# Designing a minibinder against a PD-(D/E)XK nuclease domain protein

The target is a PD-(D/E)XK nuclease domain-containing protein from Methanomethylophilus alvi.

Target sequence: MYADGERGKGYYDILLKSNSPCDPHIIMEFKKTRSNASDDTLRKTSENALEQIRDRKYFHGLRGDVLMHGIAVRGKDVLVSSDTVSL

Starting binder: SIEKRKKKIKKKIKKLKKKLEKEKDPEKRKKLIQMIAALFIELLVLIFQEEGDDFSMSNDDFFDVVDKIIKAQ

Predicted structure:
């Protein structure tokens, strides 16, 4: 298992690749909100992070199961939206 | 403390990685990987929250932390 990733304005993405063909890969996208963001904004941010995993070409060269986590951070609060895909 | 919590999480990840190296059952391996992923999320959240309201850590520094966690033992 090794890590790769990219940082942009207000986000980080992380790919944890498996060394074994039957093991799932893990992709995480972190997004930060303002500390005073509403709960609805926090939820939408986590869902948007998850959708960005689906929309970006992170899957290039990957095969097998991928665990996806869209993670929104509001100060000390965290919300995670998750999904799994088979490639 | 936050540092004590981070050390506890790192120890758990190390133990689970050692179990994963020996486990051959695909379903048990998947469960171990899910547990490791959850611990990574918890650890990274603690690291990000220590930076306050601003994520000031560079991508290189961030991946250095992640690589050290993965390569730890």
């Amino acid at each position: 298992m090794y890590a790769d990733g990219e940082r942009g304005k207000g986000y980080y993405d992380i790919l944890l690749k498996s060394n074994s063909p039957c093991d799932p890969h893990i992709i995480m996208e972190f997004k930060k909100t303002r500390s005073n963001a509403s709960d609805d904004t926090l939820r939408k941010t986590s869902e948007n992070a998850l959708e960005q995993i689906r929309d970006r070409k992170y899957f290039h060269g990957l095969r097998g199961d991928v665990l996806m986590h869209g993670i929104a951070v509001r100060g000390k609060d965290v919300l995670v939206s998750s999904d799994t895909v088979s490639l | 403390s936050i540092e004590k919590r981070k050390k506890k999480i790192k120890k758990k990840i190390k133990k689970l990685k050692k179990k994963l190296e020996k486990e051959k059952d695909p379903e048990k391996r998947k469960k171990l990987i899910q547990m490791i992923a959850a611990l990574f999320i918890e650890l990274l959240v603690l690291i990000f929250q220590e930076e306050g309201d601003d994520f000031s850590m560079s991508n290189d520094d961030f991946f250095d932390v992640v690589d050290k966690i993965i390569k730890a033992q």

Nothing here is measured experimentally: all structures and effects on binding are computational predictions.

## Helix 2 and the loop that follows it

Q: With the starting binder as the template, what does R29Y+D53F+F63M do?

A: It is predicted to destabilize the complex greatly. In the template, R29 on helix 2 forms a salt bridge with target D23, the backbone of loop residue D53 hydrogen-bonds to target K32, and F63 on helix 3 rests against target G5. Tyrosine cannot keep the charge pair, but the variant has no reliable modelled placement, so the cause is uncertain.

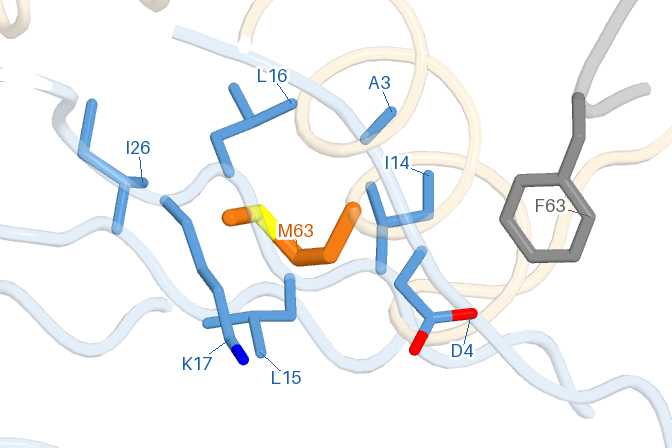
F63M is overlaid on the template's pose near target A3, D4 and I14, with the old side chain gray, the new one orange and target residues blue. Throughout, dashed lines are the polar contacts of just the one model drawn; only those that persist from model to model count as bonds in the text.

Q: How does R29Q+D54G+F62V compare with the template?

A: Predicted affinity falls sharply, and no dependable bound structure emerges. Glutamine removes the charge facing target D23, while valine offers less surface than F62, which lies against target I14. D54 only grazes target K32, but glycine there could loosen the loop. Any of these may contribute.

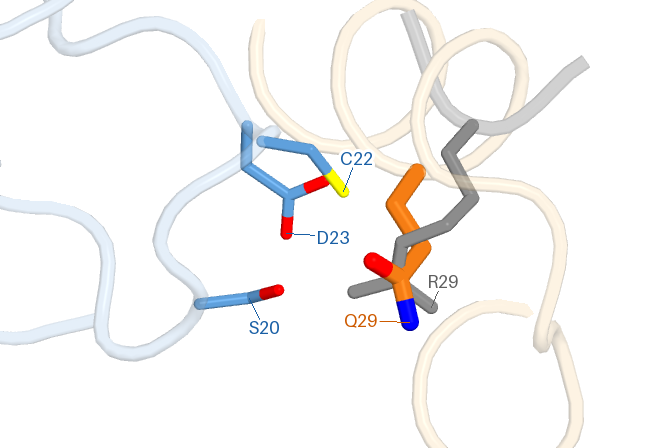
R29Q is overlaid on the template's pose beside target S20, C22 and D23.

Q: What follows from I41V+D53W+D54Y?

A: This variant is expected to reduce affinity. Binder I41, on helix 2, nestles among target M28, H69 and I71, and valine may fill that space less well. The loop also trades two acidic residues near target K32 for bulky aromatics. Their new contacts are unknown because the binder cannot be placed with confidence.

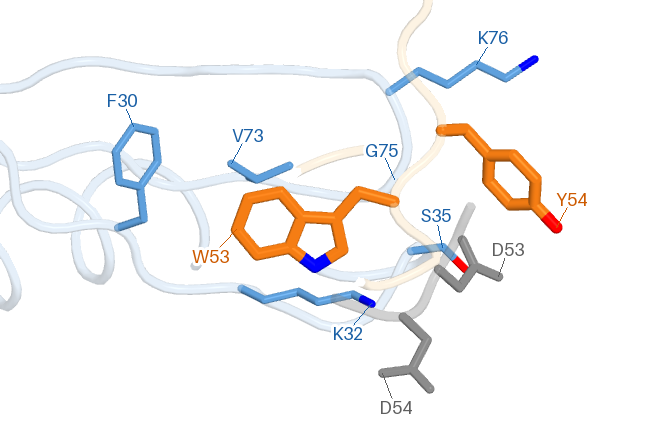
D53W+D54Y is shown with target F30, K32, V73 and K76.

Q: What is the effect of R29F+F55M+D67N?

A: Predicted affinity falls. Besides giving up the charge opposite target D23, the variant removes the ring of loop residue F55, which lies against target Y12 and K32. D67 on helix 3 has no lasting target contact, making the other two substitutions likelier causes, though the bound arrangement is unresolved.

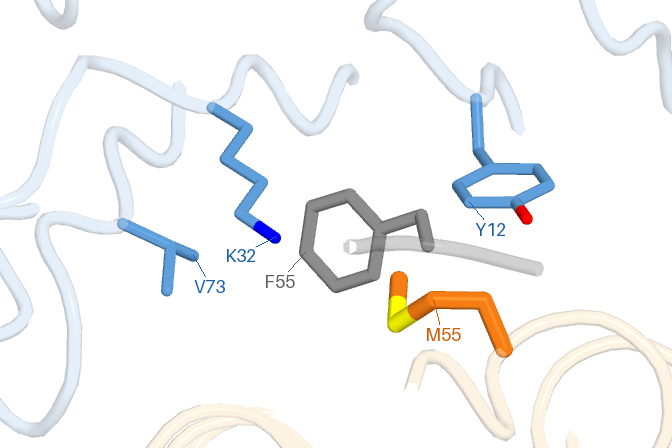
F55M is overlaid on the template's pose with target Y12, K32 and V73.

Q: How does R29A+M57F+N59L fare?

A: It is predicted to destabilize the complex. In the template, target R7 takes a hydrogen bond from the backbone of binder M57 and touches N59 on helix 3. More hydrophobic side chains may suit this polar neighbor poorly, and alanine cannot pair with target D23. No trustworthy structure is available to test either idea.

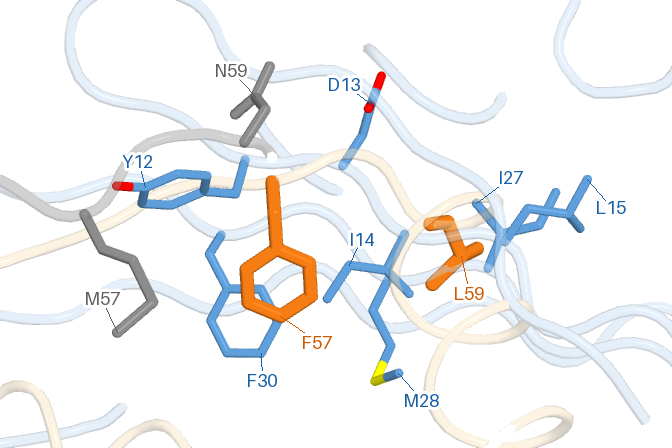
M57F+N59L is overlaid on the template's pose near target Y12, D13 and I14.

Q: What happens with R29T+A37Y+F48I, all on helix 2?

A: Affinity is expected to drop, so the starting binder remains the template. Its small A37 sits against target I26, where tyrosine may not fit, and its F48 meets the rings of target Y12 and F30. This variant's placement is also uncertain. Every R29 replacement has fared poorly, which suggests that the salt bridge matters, but none is tested alone.

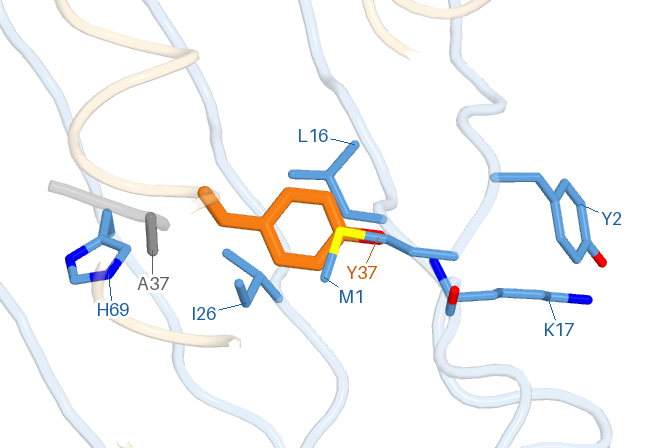
A37Y is overlaid on the template's pose near target L16, I26 and H69.

## The start of helix 3 and the face of helix 2

Q: What does E21N+N59S+D61E do?

A: Predicted affinity rises, and this variant becomes the template. S59 touches target R7 as asparagine does, while positions 21 on helix 1 and 61 on helix 3 make no persistent target contact before or after. Elsewhere, binder V45 gains contact with target F30. Serine often caps the start of a helix and may help here, but the contacts do not clearly explain the gain.

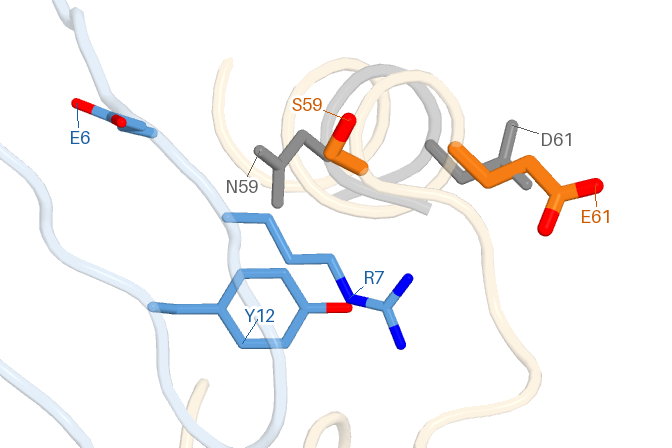
N59S+D61E is shown with target E6, R7 and Y12.

Q: How does the new template respond to F40Y+F48A+E51R?

A: These substitutions are expected to reduce affinity greatly. Alanine strips away the F48 ring that contacts target Y12, F30, K32 and V73. Tyrosine adds a hydroxyl near the nonpolar target residues L16 and M28, and arginine replaces a glutamate that hydrogen-bonds to target Y12. Each is a plausible cost, and no credible bound model separates them.

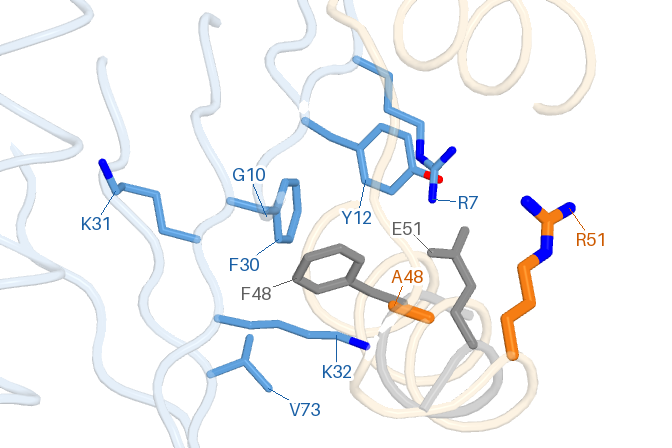
F48A+E51R is overlaid on the template's pose with target Y12, F30, K32 and V73.

Q: What comes of Q34E+L44I+G52L?

A: Predicted affinity is about unchanged, and the template stays. Binder position 34 remains peripheral, while I44 keeps target F30 and exchanges target M28 for I14. In the loop, L52 touches target G75 in place of glycine's backbone hydrogen bond to target K32. The binder shifts, bringing its L20, I33 and I36 against target M1 but losing some helix 2 packing and the salt bridge from its K30 to target D65. Gains and losses appear to cancel.

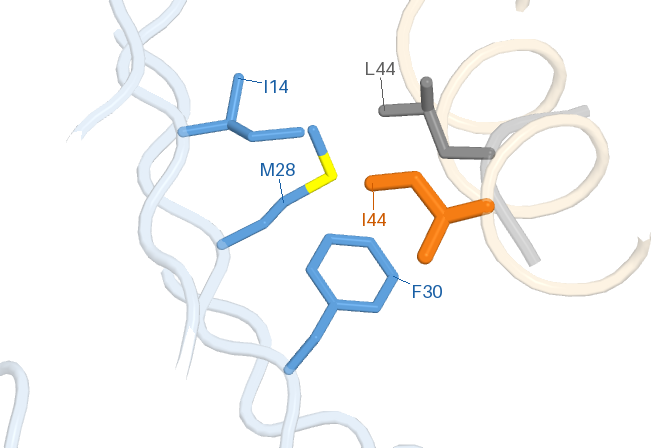
L44I is shown with target I14, M28 and F30.

Q: How does K30R+Q49N+F63V compare?

A: Expected affinity holds roughly level, and the substitutions are not kept. R30 preserves the salt bridge to target D65 and adds contact with target P24. N49 still hydrogen-bonds to the backbone of target G75, though it no longer reaches target V73 and K76. V63 retains target G5 but loses E6 and I14. Conserving the polar interactions may be why the reduced packing is tolerated.

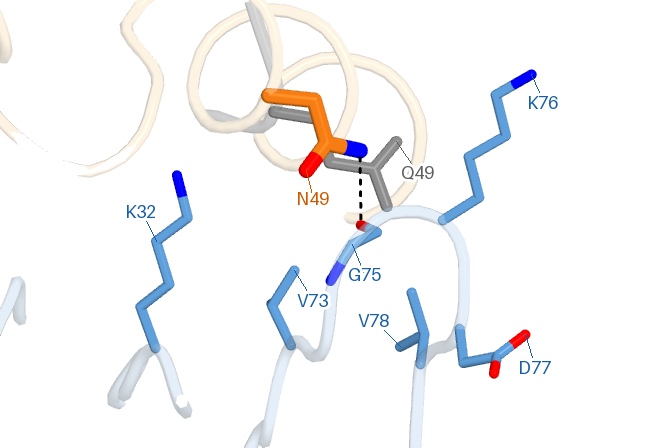
Q49N is shown with target V73, G75 and K76.

Q: What is the result of L32Y+F40W+S56N?

A: It is predicted to stabilize the complex greatly and becomes the template. On helix 2, W40 keeps target L16 and M28 and extends to M1 and I26, a nonpolar patch suited to a broad ring. In the loop, S56 only brushes target R7, whereas the N56 backbone hydrogen-bonds to target Y12. Binder L44, F55 and F62 also gain contacts. Y32 has no consistent target partner, so W40 and N56 are the likelier contributors, in unknown proportions.

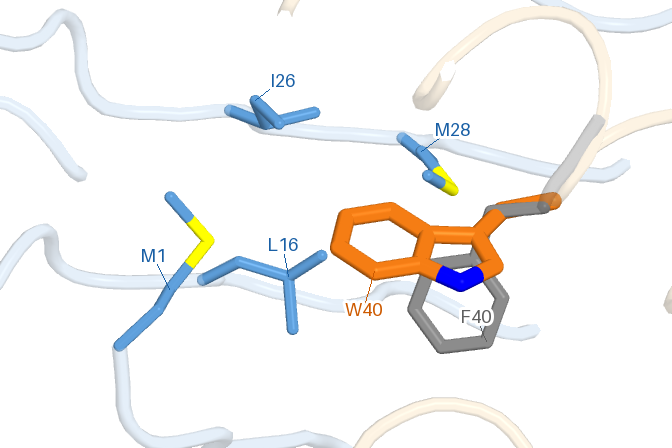
F40W is shown with target M1, L16, I26 and M28.

Q: What does K31E+A37S+F62L do to this template?

A: It is expected to enhance affinity, and all three substitutions carry forward. S37 stays against target I26 and adds a hydrogen bond to target H69. L62 keeps target Y12 and I14, trading G5 and E6 for A3, while position 31 stays off the interface. Binder F55 gains a backbone hydrogen bond with target G8, although some contacts disappear, including that of W40 with target M1. The new hydrogen bonds may help outweigh the losses.

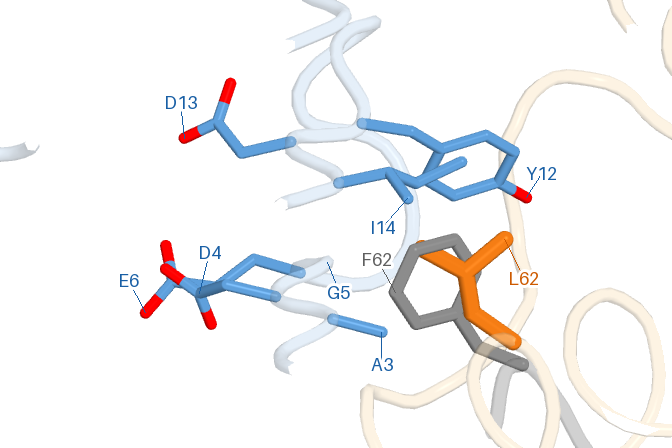
F62L is shown with target A3, G5, Y12 and I14.

## The loop and its flanking helices

Q: How does I33F+Q34N+F55M fare?

A: Predicted affinity falls steeply, with no convincing placement of the binder. The template's F55 is surrounded by target G10, Y11, Y12, F30, K31, K32 and V73, a site that flexible methionine may fill less well than a flat ring. Phenylalanine could also crowd target D23, P24 and I26 around binder position 33, and shortening Q34 could cost its contact with target L67.

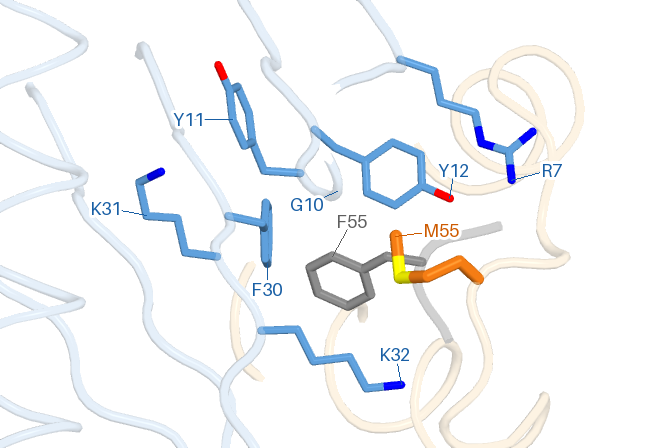
F55M is shown with target Y11, Y12, F30 and K32.

Q: What follows from S37A+L44H+M57L?

A: The variant is predicted to destabilize the complex severely, and its bound geometry is unclear. Alanine cannot make the side-chain hydrogen bond to target H69, and leucine reshapes a contact with target Y12. Histidine puts a polar ring where L44 meets target F30. Earlier templates carry A37, and a variant with nonpolar I44 holds level, so L44H is a reasonable but unproven suspect.

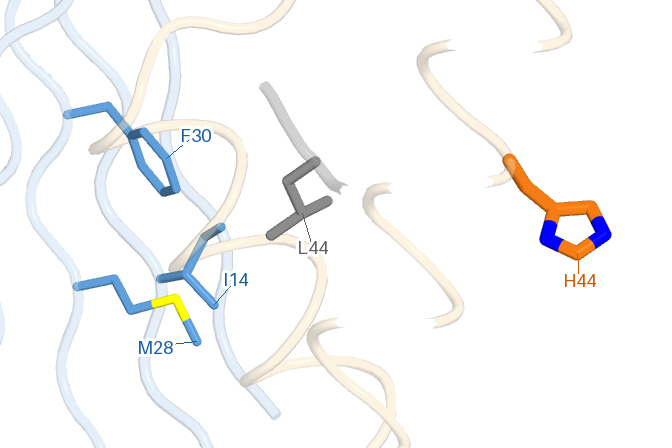
L44H is overlaid on the template's pose with target I14, M28 and F30.

Q: What is the effect of Q49E+N56P+S59N?

A: A large reduction in affinity is expected. E49 loses the hydrogen bond to the backbone of target G75, plausibly because glutamate lacks the amide donor shared by glutamine and asparagine. Proline, which has no backbone NH, loses N56's hydrogen bonds to target R7, G8 and Y12. N59 bonds to the backbone of target R7 but gives up serine's bonds to target D4 and G5. New backbone bonds from binder F55 and M57 to target R7 apparently do not compensate.

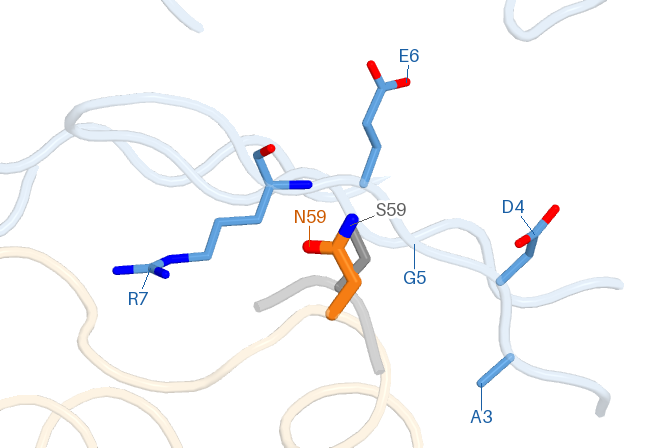
S59N is shown with target D4, G5 and R7.

Q: What happens with F48I+F55W+L62A?

A: Predicted affinity drops sharply, leaving the template in place. I48 loses contact with target Y12 and F30, and A62 keeps target Y12 but not A3 or I14. Despite its size, W55 no longer touches target G10, Y11 or K31, and its backbone bond to target G8 is gone. Binder N56 and S59 lose hydrogen bonds too, suggesting that hydrophobic packing holds the loop in position for its polar contacts.

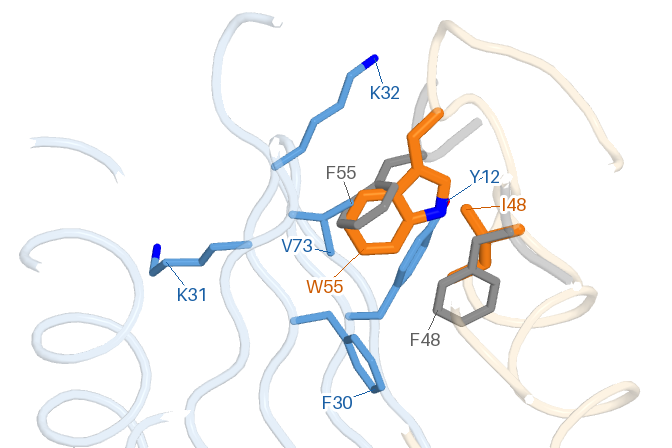
F48I+F55W is shown near target Y12, F30 and K32, with the template overlaid on the variant's pose.

## The whole interface

The best design combines E21N+N59S+D61E, L32Y+F40W+S56N and K31E+A37S+F62L, and its predicted affinity is far above that of the starting binder.

Final binder: SIEKRKKKIKKKIKKLKKKLNKEKDPEKRKEYIQMISALWIELLVLIFQEEGDDFNMSSDELFDVVDKIIKAQ

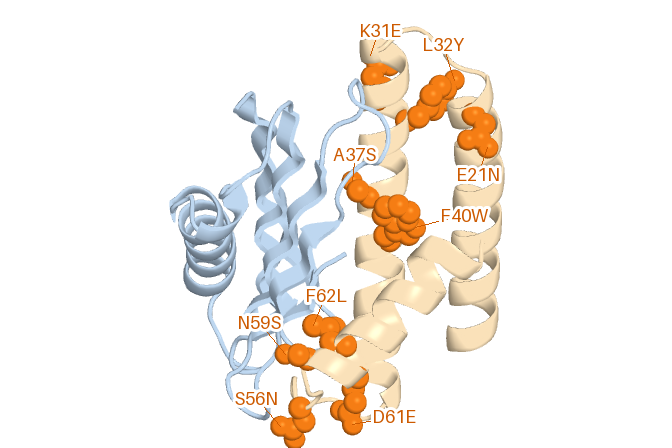
The final complex shows the target in pale blue and the binder in pale orange, with side chains that differ from the start as orange spheres.

Because substitutions are always tested in groups, preferences at single positions are inferences. On helix 2, the predictions favor a hydrophobic face against the target's strands: W40 on target L16 and I26, I41, L44 and V45 around target F30, and an aromatic F48 against target Y12 and F30. Polar partners complete this face, with positive R29 opposite target D23, small S37 bonding to target H69, and an amide at position 49 for the backbone of target G75.

In the loop and helix 3, they favor phenylalanine at 55, a residue such as N56 whose backbone can bond to target R7 and Y12, serine at 59 for target D4 and G5, and leucine at 62 against target Y12 and I14. In the final model, binder D54 and E61 also pair with target K32 and R7, respectively.

The predictions disfavor variants that neutralize binder R29, put bulk at 37 or a polar ring at 44, remove the ring at 48, or place an acid at 49. The same holds for those with methionine or tryptophan at 55, proline at 56, or a side chain as small as valine or alanine at 62.